The starting design is a nanobody that sits against a helix and a neighbouring strand of its target, dynein light chain from Aphanomyces.

Target sequence: MTTRENNKQLETDMDEHGDMKSDVLNQAAVAMEQFSEEKEISKHLKTWLEEKYGPTWHCIVGSEYKTSFTYESKNFIKFNVGKKCITLFRHS

Starting nanobody: QVQLQESGGGLVQPGGSLRLSCAASGFDSKRSLLSWVRQAPGEGREWVSSIFVNFNTIYYADSVKGRFTIARDNVKNTLYLLMDSLKSDDTAVYYCARRELFYPSKYSWGQGTQVTVSS

In silico complex, binder last:
């Protein structure tokens, strides 16, 4: 079956060129396959990004939430995978 | 053992369309992320589109919004990228990629397929 029902864009200011968007999406898939609990998914993503890109990353995983935070330019992404909403940003 | 083979590229005029295919073999079809990335000469890799298979969720890069469509044929185990309204900026080698894309220092895809948009 061909699908076009989820024509969405990432909510992000990450650079168009580079690996960070791909890395985040890939690691979200890894985490969602390995863990069912949102706390463990968020810990995986935060830890992985810090290992590759350096500190300090923060991750929120849930279904519905509102946020307000300061973040370092080009280091923000928010997206859904299924019913979970994932927010990642960098700020020390 | 994992084989990803891209095809369907070619030379096309601005405004034209192409359909890229990625035939997959030797890997678990239960993988949760399949992607298209592209690379133009002298530039870094650019993510184009992804499908989260297990969660039926699709994303596109801003640069291809409304023009490209990612699709999967479960029967043929094939990933597609339908490209409409092509622009010269879309000229690149296109690769289909999966989760192993992020193994250190290795690509988990074939040679890619060249898309050239010129008048």
């Amino acid at each position: 079956m061909t699908t076009r029902e989820n024509n969405k864009q990432l909510e992000t200011d990450m650079d168009e060129h580079g690996d960070m968007k791909s890395d985040v999406l890939n690691q979200a898939a890894v985490a969602m396959e390995q863990f069912s609990e949102e706390k463990e998914i968020s810990k995986h993503l935060k830890t992985w990004l810090e290992e590759k890109y350096g500190p300090t990353w923060h991750c929120i995983v849930g279904s519905e939430y509102k946020t307000s935070f300061t973040y370092e330019s080009k280091n923000f992404i928010k997206f859904n995978v299924g019913k979970k909403c994932i927010t990642l940003f960098r700020h020390s | 053992q994992v084989q990803l083979q891209e095809s369907g590229g070619g030379l096309v005029q601005p405004g034209g369309s192409l359909r890229l295919s990625c035939a997959a073999s030797g890997f678990d079809s239960k993988r949760s992320l399949l992607s298209w990335v592209r690379q133009a000469p002298g530039e870094g890799r650019e993510w184009v589109s992804s499908i989260f298979v297990n969660f039926n969720t699709i994303y596109y890069a801003d640069s291809v919004k409304g023009r490209f469509t990612i699709a999967r044929d479960n029967v043929k185990n094939t990933l597609y990228l339908l490209m409409d309204s092509l622009k010269s900026d879309d000229t690149a080698v296109y690769y289909c990629a999966r989760r192993e894309l992020f193994y250190p220092s290795k690509y988990s895809w074939g040679q890619g397929t060249q898309v050239t948009v010129s008048s």

With each chain numbered sequentially, binder L33, W47, F52 and F55 cover a nonpolar patch that includes target L25, A29, M32 and V81. Binder Y59 lies against the strand, while binder S32 and R99 engage target E33. Every structure and outcome here is computed, and none has been measured. All mutations are in the binder, and each mutant is made from and compared with the parent sequence, the best design so far.

What does N56G do?

Prediction: The modelled interface deteriorates sharply. N56, in CDR2, only grazes target T3, E5 and N6, yet the mutant cannot be placed reliably. Such light contacts do not explain the loss, though glycine may loosen the loop.

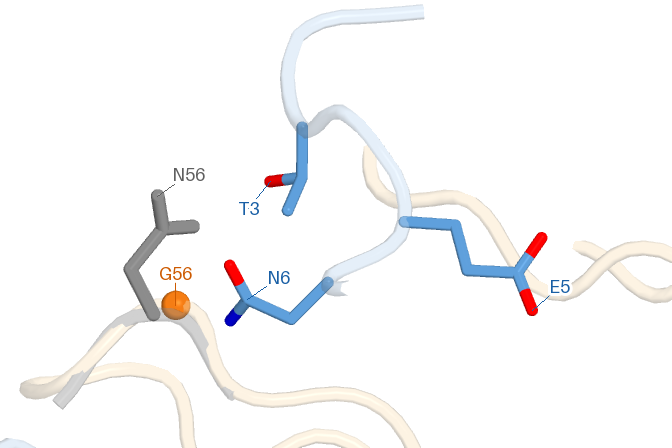
N56G beside target T3, E5 and N6, with the old side chain gray, the new one orange and target residues blue. Each close-up shows one of several predicted models, with close polar atoms joined by dashes; the text follows the consensus of the predictions, so the two can differ.

How does S32D+S50V+F55L+F102L fare?

Prediction: A large deterioration follows, leaving no dependable binding mode. Aspartate replaces a serine that hydrogen-bonds to target E33 and could repel it, while leucine offers target M32 and V81 less surface than F55. Neither effect is isolated.

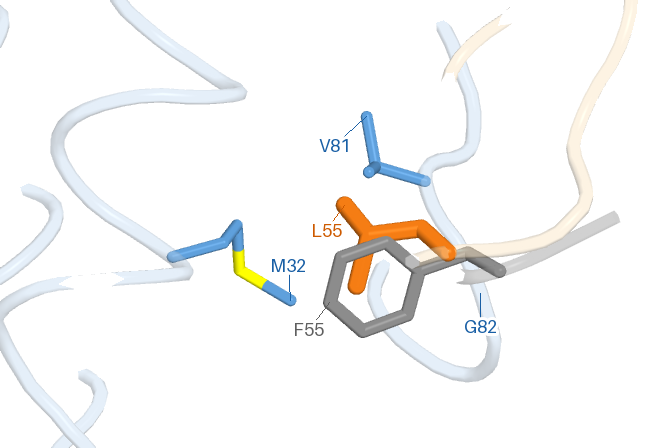
F55L with target M32, V81 and G82.

What about F55I+Y59Q+F102N?

Prediction: The interface deteriorates severely, and the binder's position becomes uncertain. Two contacting rings go at once: F55, and Y59, which rests on target K8, Q9, L10, F79 and N80. F102 has no lasting contact to lose.

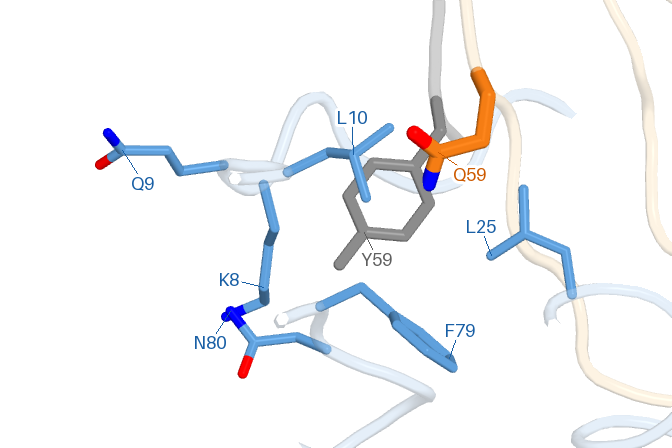
Y59Q among target K8, Q9, L10, F79 and N80.

What follows from F52P+F55L+N56S+Y59W?

Prediction: Again the model deteriorates greatly, with no convincing complex. Proline removes the ring lying on target L25, A29 and V81, and tryptophan may not reproduce the hydrogen bond from Y59 to the backbone of target N80.

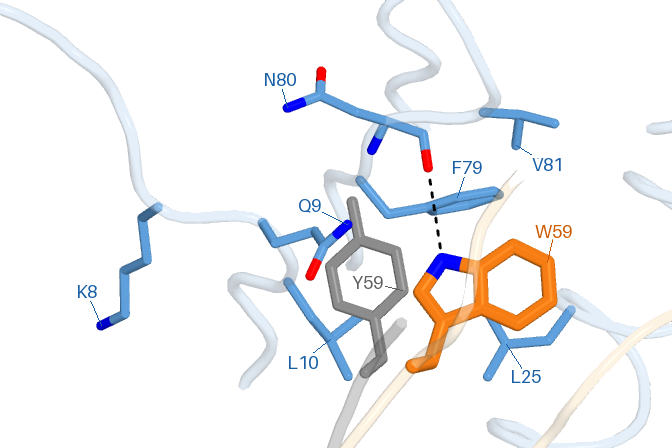
Y59W near target K8, L10, F79 and N80.

How does the interface respond to S50W+F52Y+T57Q+R99K?

Prediction: It deteriorates heavily, and no clear placement emerges. Small S50 brushes target L25, and T57 bonds to the backbone of target G82. Larger side chains may crowd both sites.

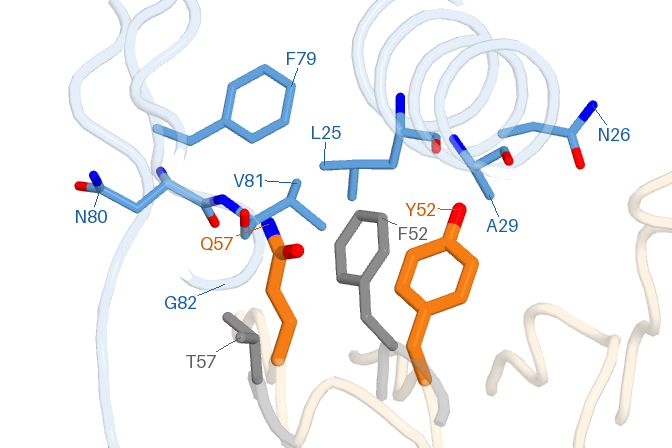
F52Y and T57Q overlaid on the parent's pose, near target L25, A29, V81 and G82.

What does R99Y do?

Prediction: The modelled interface improves greatly, and this mutant becomes the parent sequence. In CDR3, tyrosine keeps arginine's packing against target N26 and V30 but trades a salt bridge with target E33 for a hydrogen bond to target Q27. Its flat ring plausibly suits this helix face better than a flexible charged chain. Binder F52 also gains contact with target A28.

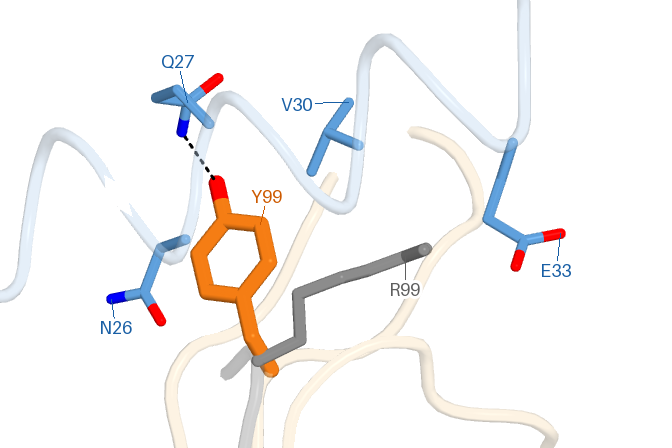
R99Y with target N26, Q27, V30 and E33.

What happens with F52V+N56Y+I58K?

Prediction: There is a steep deterioration. F52 spans target L25, A28, A29 and V81, whereas valine scarcely reaches the last two. The binder shifts, and its R45 loses a backbone hydrogen bond to target G18. The other two mutations make little contact but may still contribute.

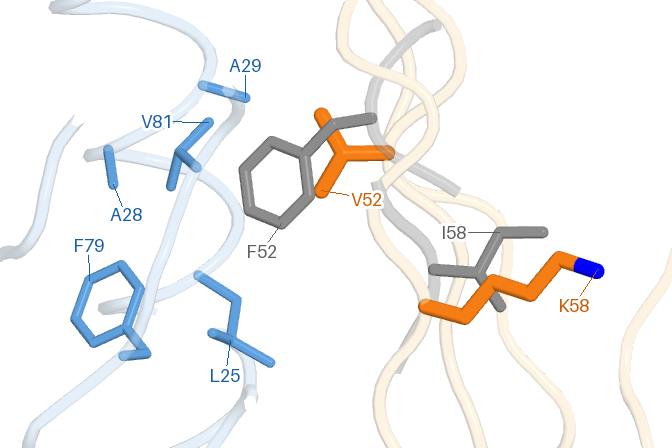
F52V and I58K, with target L25, A28, A29 and V81.

And with L33Y+F52Y+F55W+Y59K?

Prediction: The interface deteriorates so far that no trustworthy pose remains. Three residues on the target's nonpolar patch grow, possibly overfilling it, while lysine replaces the ring against target L10 and F79.

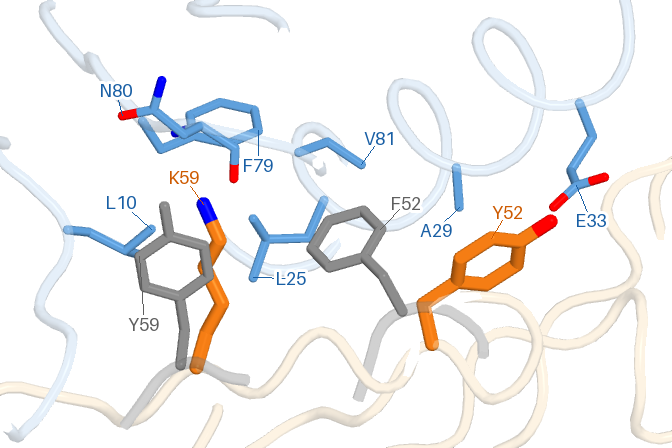
Y59K and F52Y overlaid on the parent's pose, near target L10, L25, F79 and V81.

How does F52I+N54K+I58T+S105T compare?

Prediction: The interface rates about the same, so the parent sequence stays. I52 holds target A29 and V81 but releases L25 and A28, while K54 turns a hydrogen bond with target E33 into a salt bridge. The binder shifts, and gains and losses appear to cancel.

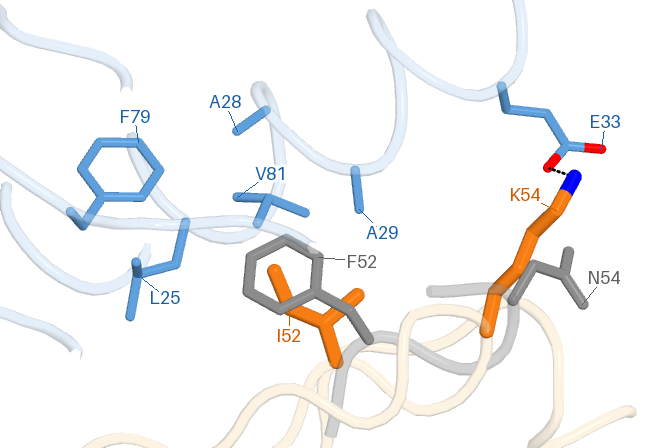
F52I and N54K with target A29, E33 and V81.

What comes of F52W+F55Y+T57D?

Prediction: An improvement results, and all three mutations enter the parent sequence. W52 exchanges target L25 for M32, and Y55 adds packing on target G82 and a backbone hydrogen bond to target N6. D57 keeps the bond to target G82, adds one to N6 and pairs its negative charge with target K8. CDR2 thus seems better tied to the target's N-terminal stretch, though no single mutation can take the credit.

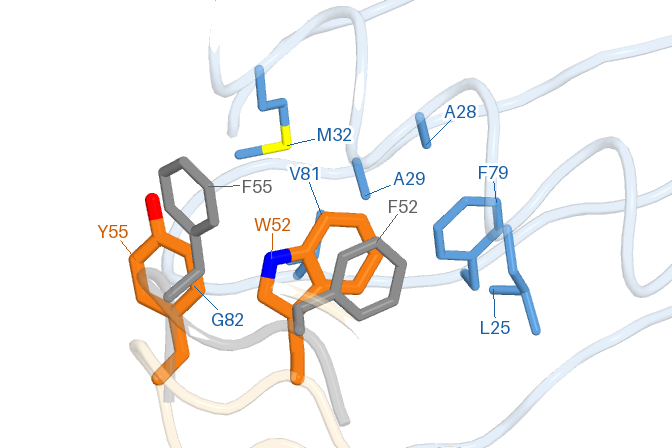
F52W and F55Y against target A29, M32, V81 and G82.

What about S32R+S50R+Y107N?

Prediction: The model deteriorates drastically and finds no secure placement. S32 and Y107 supply hydrogen bonds in the parent, the first to target E33 and the second to target D23 and N26. Arginine might pair with E33, but at binder position 50 it would bring bulk and charge near nonpolar target L25.

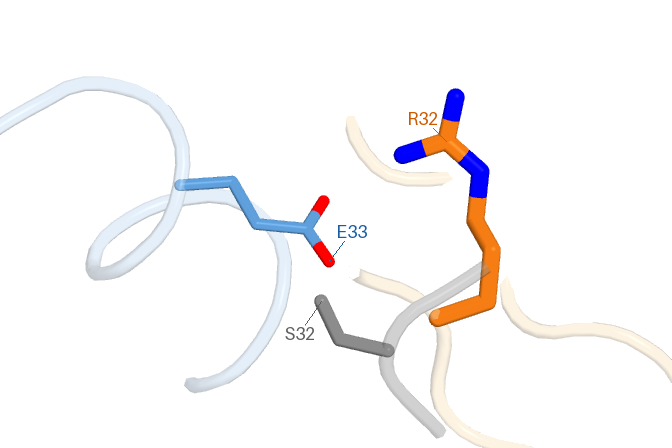
S32R overlaid on the parent's pose beside target E33.

What is the effect of I58T?

Prediction: The interface deteriorates. Threonine retains the packing on target E5 and the backbone bonds with target N6 and K8, so local contacts do not explain it. Farther off, among other changes, binder S32 loses its hydrogen bonds to target E33.

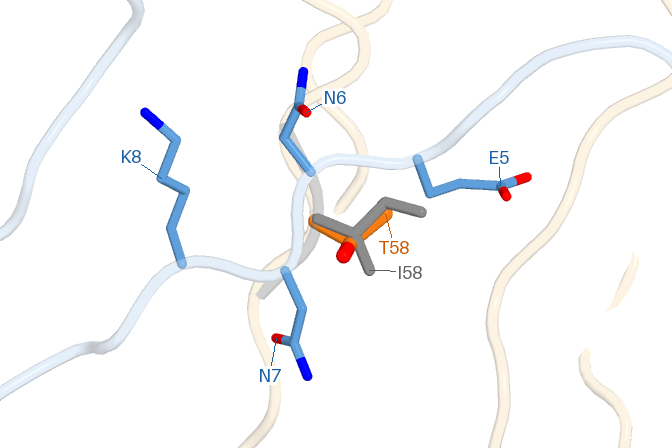
I58T along target E5, N6, N7 and K8.

How does L33V fare?

Prediction: The deterioration is large. Leucine, in CDR1, lies against target L25 and N26, but valine only skims target F35 in a shifted pose. The shorter side chain probably fails to brace this parent against the helix.

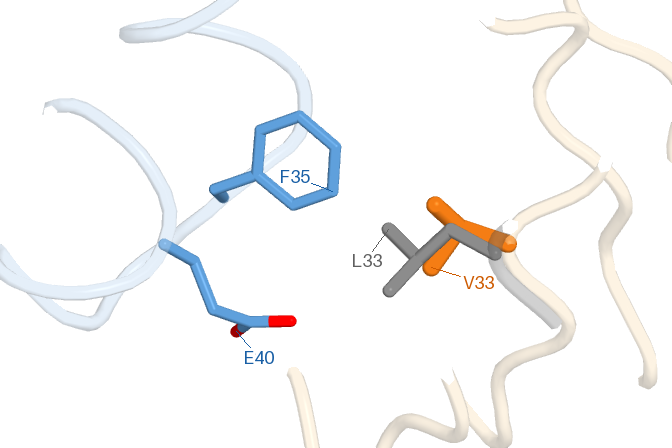
L33V with target F35 and E40, the old binder overlaid on the new pose.

What does S35L do?

Prediction: The modelled interface deteriorates badly, and the binder docks differently. Serine's faint contact with target N26 gives way to an equally faint one with target A29. The original arrangement may lack room for leucine.

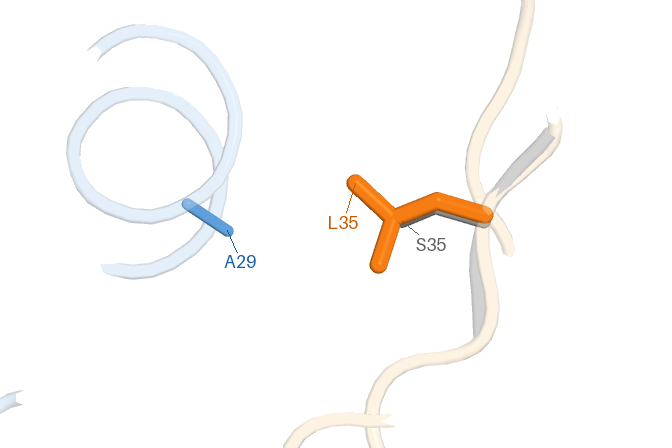
S35L near target A29, the old binder overlaid on the new pose.

And N56Y?

Prediction: This brings a sharp deterioration. In this parent, N56 packs against target E5 and hydrogen-bonds to the backbone of target R4 and N6. Tyrosine merely brushes that stretch, suggesting that compact, polar asparagine fits it better.

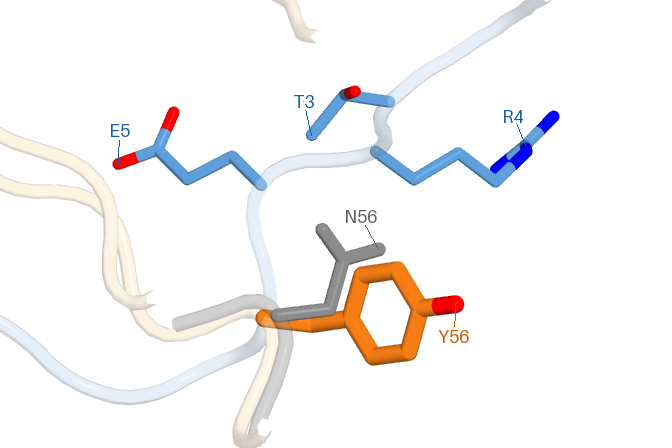
N56Y beside target T3, R4 and E5.

What happens with F102S?

Prediction: The interface is essentially unchanged, and the parent sequence is kept. Neither side chain at this CDR3 position touches the target consistently.

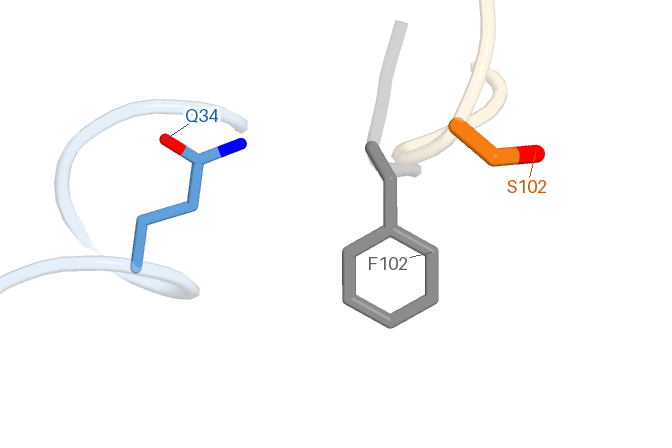
F102S with target Q34.

How does the interface respond to L33V+W52I+N54K+Y103T?

Prediction: It improves, making this mutant the parent sequence. K54 forms a salt bridge with target E33 where asparagine had no stable contact. V33 touches the helix only lightly, I52 keeps target A29 and V81 while giving up A28 and M32, and T103 stays clear. Binder Y59 and L101 now reach target L25 and A29 respectively, perhaps compensating for the smaller residues. Since L33V alone is harmful, its effect appears to depend on the accompanying mutations.

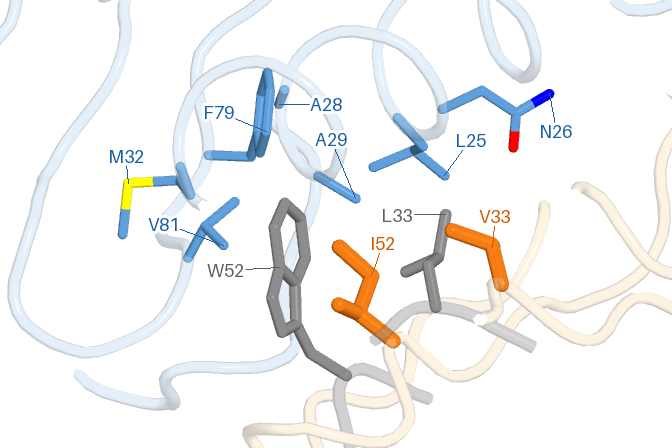
W52I and L33V with target L25, N26, A29 and V81.

What comes of V33L+D57S+I58T?

Prediction: The modelled interface deteriorates. Leucine regains its packing on target L25 and N26, S57 keeps the bond to target G82, and position 58 remains peripheral. However, the binder shifts, and its framework E43 and R45 lose hydrogen bonds to target H17 and G18, which may outweigh the gains.

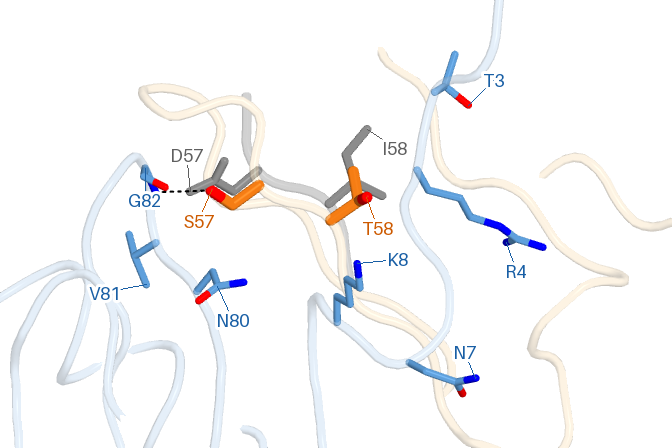
D57S and I58T near target R4, K8 and G82.

The best design overall is the start plus L33V+F52I+N54K+F55Y+T57D+R99Y+Y103T, with a confidently modelled and greatly improved interface.

Final sequence: QVQLQESGGGLVQPGGSLRLSCAASGFDSKRSVLSWVRQAPGEGREWVSSIIVKYNDIYYADSVKGRFTIARDNVKNTLYLLMDSLKSDDTAVYYCARYELFTPSKYSWGQGTQVTVSS

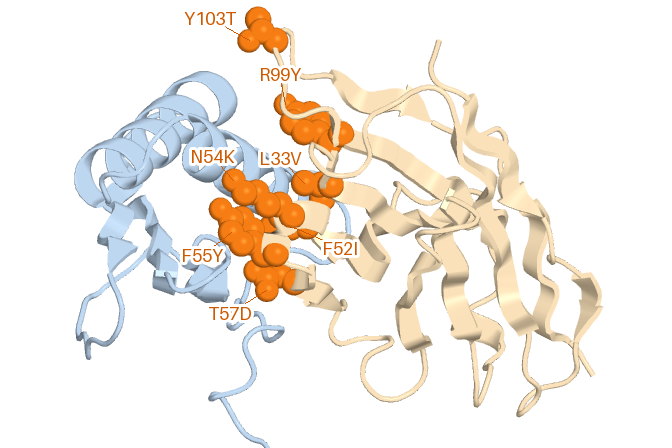
The final complex, with the target pale blue, the binder pale orange and side chains that differ from the start as orange spheres.

What does this target want from a binder?

The predictions favor nonpolar packing edged with polar bonds. The clearest gain is tyrosine at binder position 99, against target N26 and Q27. Binder W47 and Y59 cover target L10 and L25, Y55 rests on target M32 and V81, and L101 meets target A29 and V30. Position 52 suits a sizeable hydrophobe over target A29 and V81, with phenylalanine, tryptophan and isoleucine each serving in some context. At the rim, binder R31 and K54 offer positive charge to target E33, while binder D57 and R45 bond to the target backbone.

The predictions also favor keeping binder N56, I58 and a small S35. They disfavor shortening L33 on its own, and every combination that replaces Y59, enlarges S50, charges position 32 or removes the ring at 55 fares poorly, although none of those changes is tested alone.